The target is an HTH iclR-type domain-containing protein from Sphingomonadales.

Target sequence: MASGTFDTRFGKLHALHSDALTRYLVECRHACDGDLDLFLIMAIIGERTFSAPRAPDSMSHDEFVTGTVGKIAPQPINLQSIADFSGIPRETVRRKLEILIGRGWVQRGEHGYVTATDVANHDLADLTSSTVRYLAAIETMLESQTVRSEV

Starting minibinder sequence: DDDDDDDDDSKKELKEFAEILKRILKRLRKLIRKSDVMSSDEKKFLLNWIAYMLDALDDMSDSDGGGFSFFSLFYMFLMLPSFLGFFFPMLS

Structure prediction before any mutation:
């Protein structure tokens, strides 16, 4: 029935990851008053506002490898791009942006672009311990793949 | 002075987030270097991407007052599944 230690270990690792990921998504949902789409929109905006490691589309491989990370400017995003990226209908994105602006998490810039604020960074940093807990499960998965001799 | 206490706790947690990301990236780097099944081009691309992410983490820690932000670290967190999916079939 069981095919071996590796097959058994895969099932346990998959269950560990599935449990850790779904618990993390519940925490993300809770951070946005039970609205996971709101969290997704916030994450898209925040990632692009503060994505120092995000490489520009035009960056060459040599520039990427040798480039200085802290010099990459924030990349604001507009309403239509959020809708296209997320698959959430444009009018729904617009309404959820108004919620995020009302919380002080998102601000409008020129030409309809939006950026995340430092308030969002401070408020959503409450998810840091949950994110670290999920990452600890990832470490466990990596460690179990490199060390096991207990058969 | 009152706001400083909250900032210190947030900075500690963000440093922990950055440190676990560094540990995971370094483990992935070791696994990529040892892989017998990746092509030289795949290794070079993935190792350069990991070096970029590690440099970004070092730059954030070197900026005044620890310039970690949740969303900057969260972006790196979102990139990890690309590396992990690549590795699980190859680590057995």
């Amino acid at each position: 029935m069981a095919s071996g230690t590796f097959d058994t270990r895969f099932g346990k690792l998959h269950a560990l990851h599935s449990d850790a990921l779904t618990r993390y998504l519940v925490e993300c949902r809770h951070a946005c008053d039970g609205d996971l789409d709101l969290f997704l929109i916030m994450a898209i905006i925040g990632e692009r506002t503060f994505s120092a490691p995000r490489a520009p589309d035009s960056m060459s491989h040599d520039e990427f490898v040798t480039g200085t990370v802290g010099k990459i400017a924030p990349q604001p995003i507009n309403l239509q791009s959020i809708a296209d990226f997320s698959g959430i209908p444009r009018e729904t994105v617009r309404r959820k942006l108004e919620i995020l602006i009302g919380r002080g998490w998102v601000q409008r810039g020129e030409h309809g672009y939006v950026t995340a604020t430092d308030v969002a960074n401070h408020d959503l940093a409450d998810l840091t311990s949950s994110t670290v807990r999920y990452l600890a499960a990832i470490e466990t998965m990596l460690e179990s793949q490199t060390v096991r001799s207990e058969v | 002075d009152d706001d400083d206490d909250d900032d210190d706790d947030s900075k500690k947690e963000l440093k922990e987030f950055a440190e676990i990301l560094k540990r995971i990236l370094k483990r992935l780097r070791k696994l990529i270097r040892k892989s017998d099944v990746m092509s030289s081009d795949e290794k070079k691309f993935l190792l350069n991407w990991i070096a970029y992410m590690l440099d970004a983490l070092d730059d954030m820690s070197d900026s005044d007052g620890g310039g970690f932000s949740f969303f900057s670290l969260f972006y790196m967190f979102l990139m990890l599944p690309s590396f992990l999916g690549f590795f699980f079939p190859m680590l057995s």

All structures here are generated by a model, and every effect on binding is predicted from them rather than measured.

Trial 1 makes the swap Met60Leu. Versus the incumbent, which is the best design so far and at present the starting one, this variant is probably the weaker binder. Met60, in the binder's second helix, only grazes the target's Pro53, and the shorter, branched leucine keeps no lasting contact. Methionine's reach may help, though so faint a contact is a thin explanation.

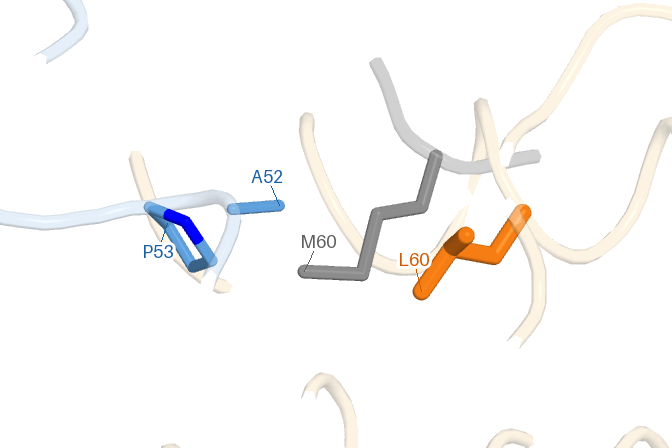
Met60Leu near the target's Ala52 and Pro53, with the old side chain in gray, the new one in orange and target residues in blue. Only one of the repeated predictions is pictured each time, with dashes for its possible hydrogen bonds; only those that persist from model to model count as bonds in the text.

In trial 2, Phe17Trp leaves the binder's predicted hold on the target looser. Phe17, in the first helix, lies against the target's Thr128, Thr131, Val132 and Leu135. Tryptophan gives up Val132 and the binder shifts: its Ile24 gains the target's Leu142, but its Ile20, Leu21 and Leu84 each lose a hydrophobic partner. The larger ring seems to unseat the side chains around it.

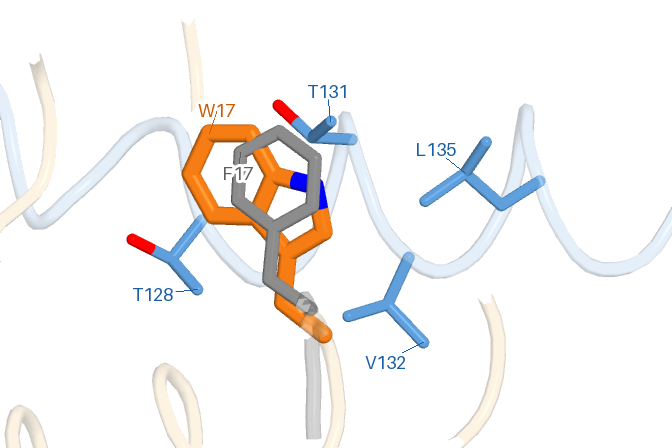
Phe17Trp with the target's Thr128, Thr131, Val132 and Leu135.

Under Ile24Lys, trial 3, the computed affinity falls steeply. Ile24, further along the first helix, nestles against the target's Leu135, Ile138 and Glu139, whereas the lysine variant cannot be placed reliably on the target. A lysine might in principle pair with Glu139, but the cost of setting a charge between hydrophobic side chains probably dominates.

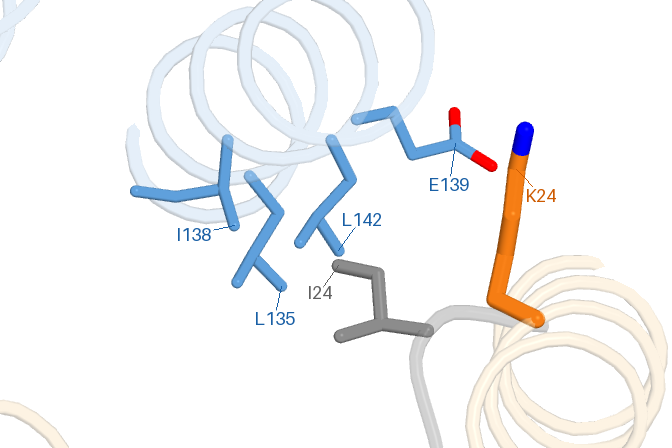
Ile24Lys, overlaid on the incumbent's pose, with the target's Leu135, Ile138, Glu139 and Leu142.

The Ser69Thr/Ser72Asn/Leu84Val variant of trial 4 shows poorer predicted binding. Loop position 69 still brushes the target's Asn121. In the third helix, Ser72 rests on the target's Phe50 and hydrogen-bonds to its backbone, while asparagine bonds to the backbone of Ser51 instead. The shorter Val84 loses leucine's contacts with the target's Ile138 and Leu142, and the binder's Phe88 parts from Met141. Lost hydrophobic packing is a plausible cause, but no swap is isolated.

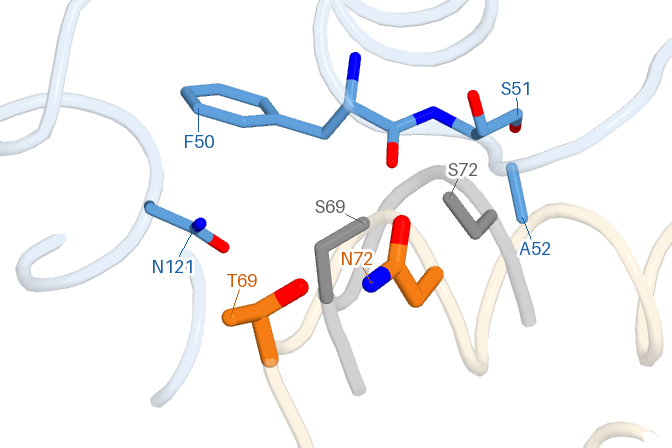
Ser72Asn and Ser69Thr with the target's Phe50, Ser51, Ala52 and Asn121.

Once Phe17Leu is introduced in trial 5, the modelled interaction weakens sharply. No dependable binding arrangement emerges to replace the ring's fit against the target's Thr128, Thr131, Val132 and Leu135. Leucine is hydrophobic too, but smaller and not flat. Taken with the tryptophan result, this suggests a site that favors the particular size and shape of phenylalanine.

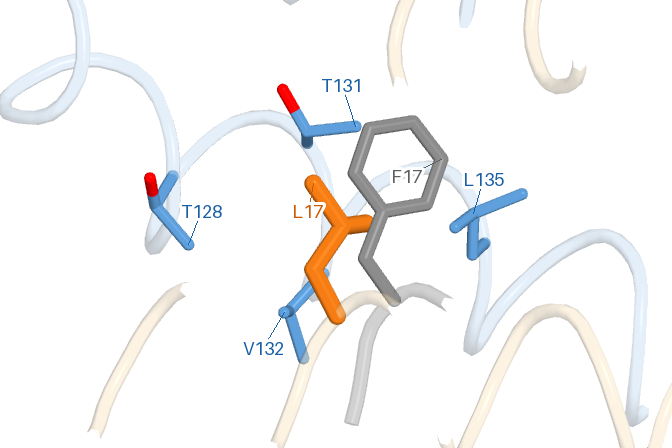
Phe17Leu with the target's Thr128, Thr131, Val132 and Leu135.

With Leu80Phe, trial 6, the binder likely ranks below the incumbent. Leu80, in the third helix, only just reaches the target's Leu135, and phenylalanine makes fuller contact. However, the binder's Leu84, one turn along, loses the target's Leu142. Extra bulk may improve one contact at the expense of its neighbor.

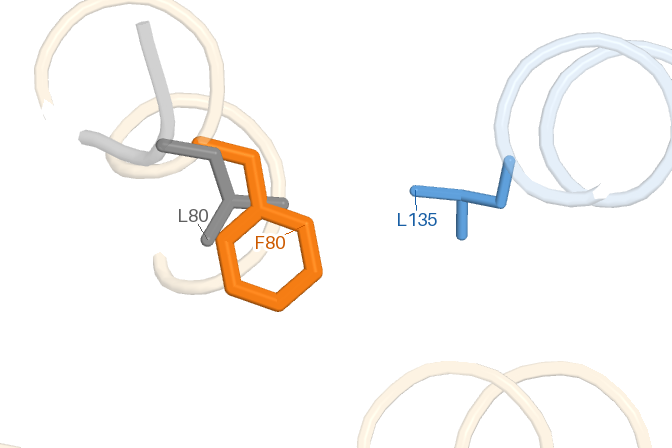
Leu80Phe beside the target's Leu135.

Trial 7 combines Phe17Leu/Ile20Ala/Phe77Ala, and this variant is probably a much weaker binder than the incumbent. Its position on the target is uncertain. In the incumbent, Ile20 of the first helix covers the target's Val132, Leu135 and Ala136, and Phe77 of the third meets Tyr24, Thr131, Tyr134 and Leu135. Alanine strips away most of that hydrophobic surface, but Phe17Leu alone already causes a large drop, so the cost of the alanines is unknown.

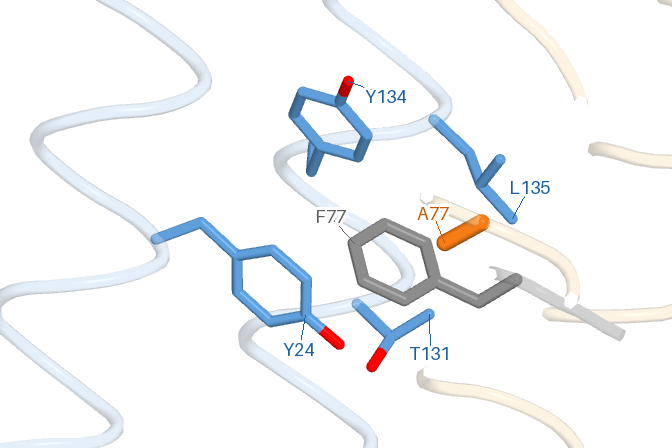
Phe77Ala with the target's Tyr24, Thr131, Tyr134 and Leu135.

In trial 8, Glu13Lys/Tyr52Arg/Ala56Met leaves the predicted hold far looser, and the complex poorly defined. The incumbent's Glu13, in the first helix, touches the target's Thr128. In the second helix, Tyr52 hydrogen-bonds to the backbone of the target's Ala52 and Pro53 and leans on Pro53, Phe64, Val69 and Ile72, while Ala56 also sits against Pro53. The charge reversal, the lost ring or crowding by methionine could each contribute.

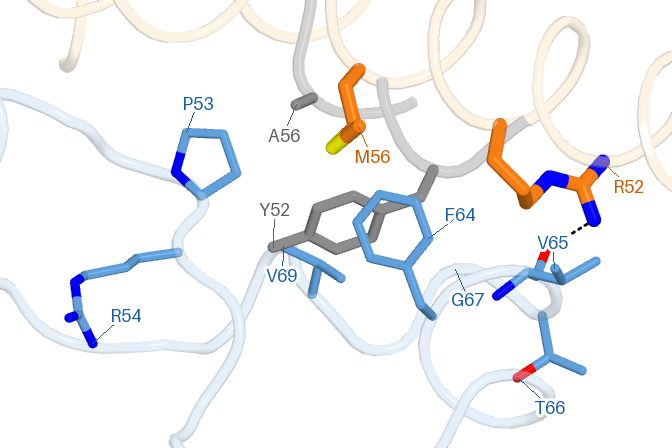
Tyr52Arg and Ala56Met among target residues including Pro53, Arg54, Phe64 and Val69.

Under Arg27Leu/Tyr52Arg/Pro89Lys, trial 9, the computed affinity hardly moves, and the incumbent stays. Arg27, in the first helix, touches the target's Leu142; leucine keeps that contact and adds Glu139 and Glu143. Arg52 retains none of the tyrosine's contacts, loop position 89 has no lasting partner before or after, and the binder's Leu84 loses Leu142. Gains and losses may cancel. Tyr52 appears replaceable, at least in this combination, which casts some suspicion on the other two swaps of trial 8.

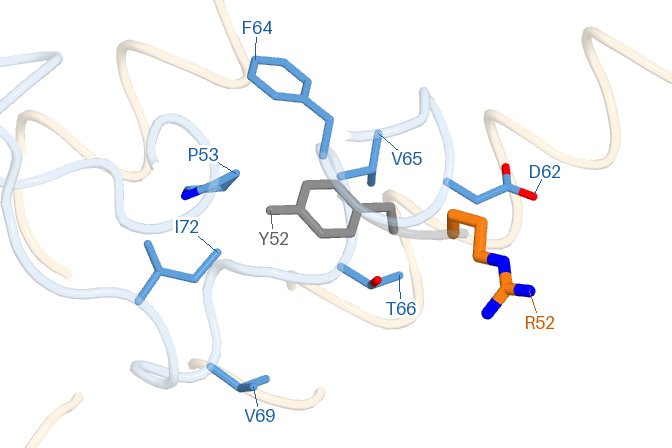
Tyr52Arg among target residues including Pro53, Phe64, Val69 and Ile72.

The Ile20Arg/Asp59Lys/Phe70Arg variant of trial 10 shows much poorer predicted binding and finds no trustworthy placement. Ile20 normally lies on the target's nonpolar Val132, Leu135 and Ala136. Phe70, in the third helix, covers the target's Leu124, Ala125 and Leu127 and makes a backbone hydrogen bond to Asn121. Asp59, in the second helix, has no regular partner. Putting arginine on two hydrophobic patches is the likeliest trouble, though the swaps cannot be separated.

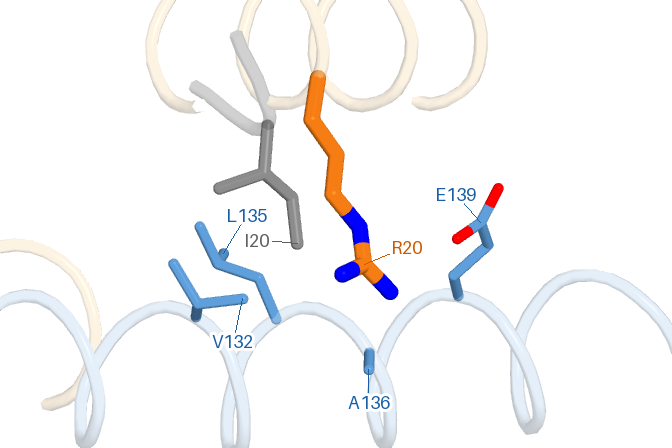
Ile20Arg with the target's Val132, Leu135, Ala136 and Glu139.

Once Glu13His/Arg23Phe/Leu91Glu is introduced in trial 11, the modelled interaction weakens greatly, and the new contacts cannot be read with confidence. In the incumbent, Glu13 touches the target's Thr128, Arg23 of the first helix forms a salt bridge with Glu139, and Leu91 in the tail rests on Gln145. Phenylalanine cannot supply that salt bridge, which is one candidate cause among these changes.

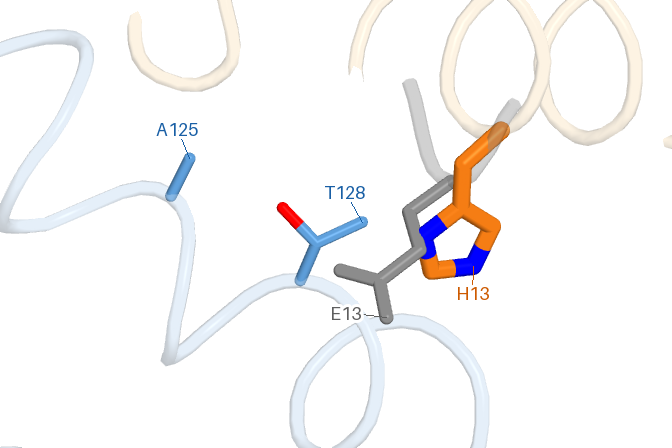
Glu13His, overlaid on the incumbent's pose, with the target's Ala125 and Thr128.

With Lys44Asn/Ala56Leu/Ser69His, trial 12, the binder likely ranks far below the incumbent. How it would sit on the target is unclear. The original Lys44, in the second helix, makes no persistent contact, Ala56 adjoins the target's Pro53, and Ser69 skims Phe50 and Asn121. Both larger residues tried at position 56 accompany steep losses, so space there may be tight, but neither is tested alone.

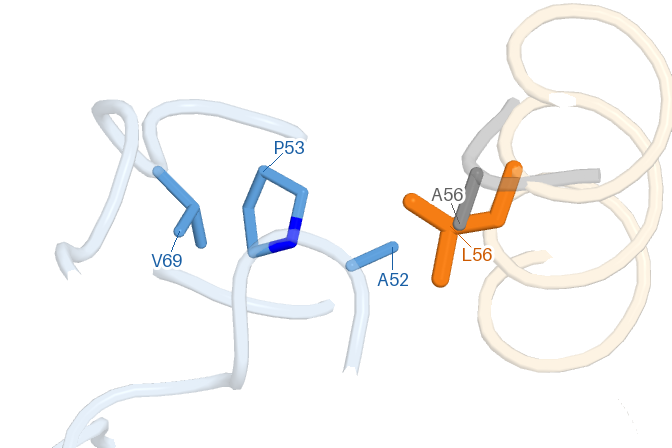
Ala56Leu with the target's Ala52, Pro53 and Val69.

Trial 13 is the single swap Phe74Ile, and the variant is probably much weaker than the incumbent. Phe74 projects from the third helix toward the target's Tyr24, Phe39 and Ala43; with isoleucine, no convincing complex forms in the model. A shorter, branched side chain presumably cannot reproduce the fit of a ring against two aromatic partners.

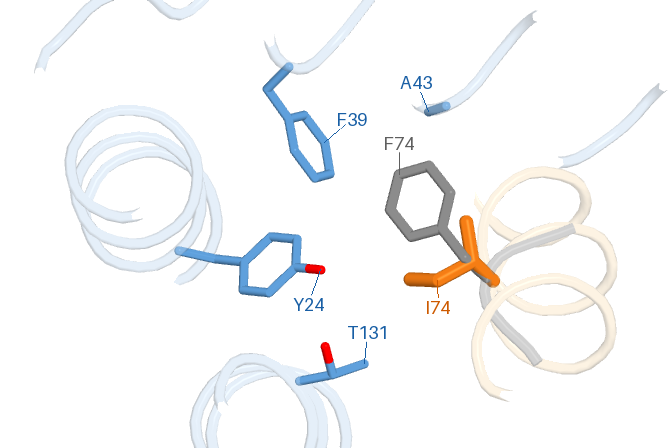
Phe74Ile with the target's Tyr24, Phe39, Ala43 and Thr131.

In trial 14, Phe74Ala leaves the predicted hold far looser. The binder's placement is again unresolved, and a methyl group would leave the space by the target's Tyr24, Phe39 and Ala43 mostly empty. Since isoleucine also fares badly, hydrophobic character alone seems insufficient here.

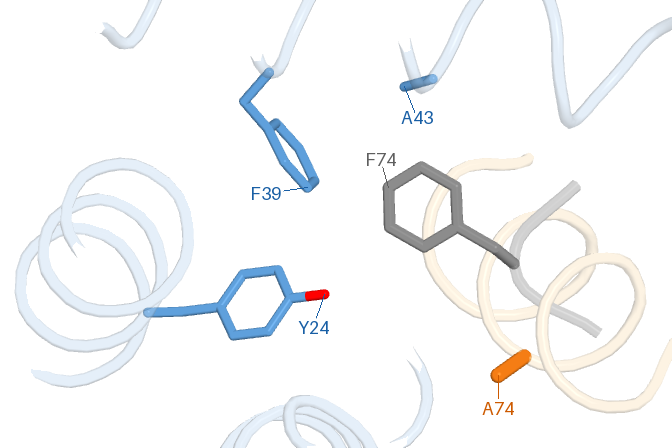
Phe74Ala, overlaid on the incumbent's pose, with the target's Tyr24, Phe39 and Ala43.

Under Ser82Lys, trial 15, the computed affinity rises steeply, and the variant becomes the incumbent. Neither serine nor lysine at this third-helix position keeps any contact with the target. The binder's Ile24 gains the target's Leu142, but it also does so in the weaker Phe17Trp variant, so the contacts do not explain the result. Lysine favors helices more than serine does and might steady the binder's fold, though that is conjecture.

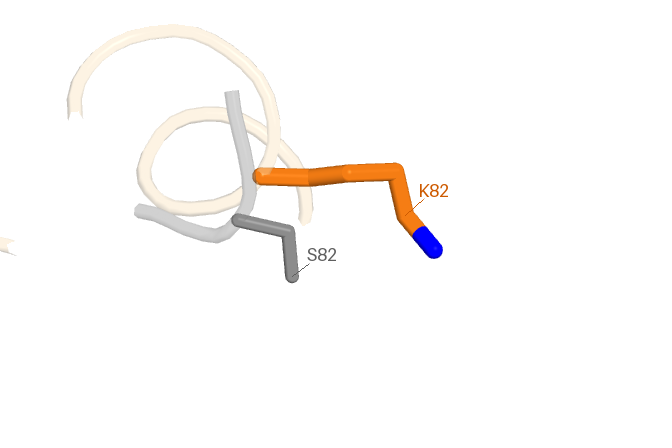
Ser82Lys, with no target residue near enough to be drawn.

The Arg27Leu/Lys34Glu/Ser69Thr variant of trial 16, built on the Ser82Lys design, shows better predicted binding and takes over as incumbent. Arg27, which in that design forms a salt bridge with the target's Glu143, gives way to a leucine lying against Leu142 and Glu143. Position 34, in the first helix, loses a faint contact with the target's Glu150, and Thr69 settles more firmly on Asn121. Elsewhere, the binder's Leu31 gains Thr146 and its Leu78 gains Glu47, while its Ser72 loses the hydrogen bond to Phe50. Broader packing may outweigh the lost polar bonds. No swap earns the credit alone: Arg27Leu also appears in an unchanged variant, and Ser69Thr in a weaker one.

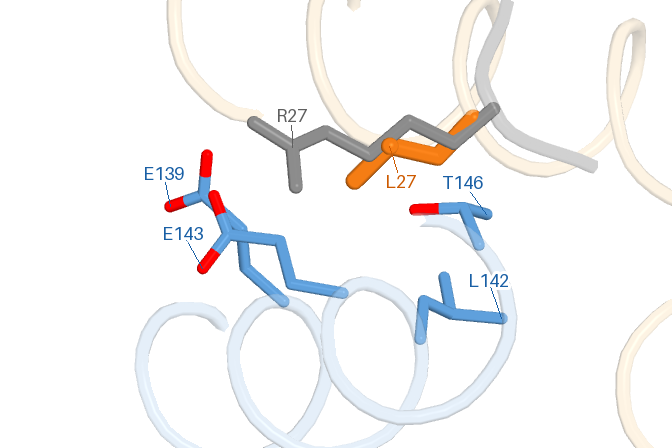
Arg27Leu with the target's Glu139, Leu142, Glu143 and Thr146.

The best design overall therefore carries Arg27Leu/Lys34Glu/Ser69Thr/Ser82Lys. It is predicted to bind far better than the starting design, and its interface is modelled with confidence.

Final sequence: DDDDDDDDDSKKELKEFAEILKRILKLLRKLIRESDVMSSDEKKFLLNWIAYMLDALDDMSDSDGGGFTFFSLFYMFLMLPKFLGFFFPMLS

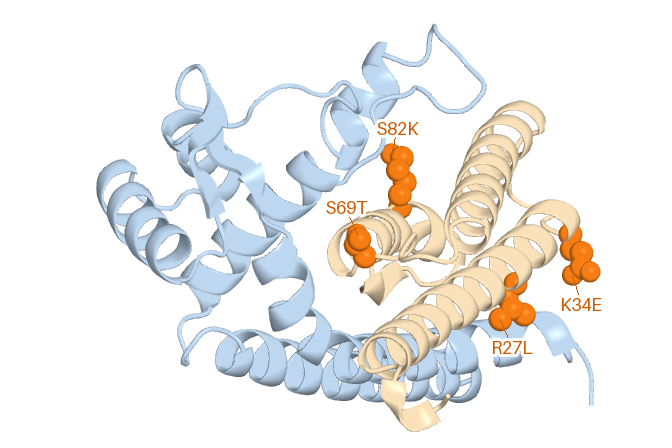
The final complex, with the target in pale blue, the binder in pale orange and the side chains that differ from the start as orange spheres.

For this target, the predictions favor a broad, closely fitted hydrophobic interface. The binder's first helix follows the target from Thr128 to Thr146. It needs phenylalanine at position 17 and an uncharged side chain such as isoleucine at 24, supported by Ile20, Leu21 and Leu28, with Arg23 paired to the target's Glu139. The third helix needs its ring at position 74, against the target's Phe39. The binder's Phe70, Phe71, Phe77, Leu84 and Phe88 also make extensive contact, although none is tested alone.

The predictions further favor lysine at binder position 82, away from the target, and Leu27, Glu34 and Thr69 as a set. They argue against resizing the phenylalanines at 17 and 74, placing charges on the hydrophobic patches, enlarging Leu80 to phenylalanine and replacing Met60 with leucine. More tentatively, they favor keeping position 56 small.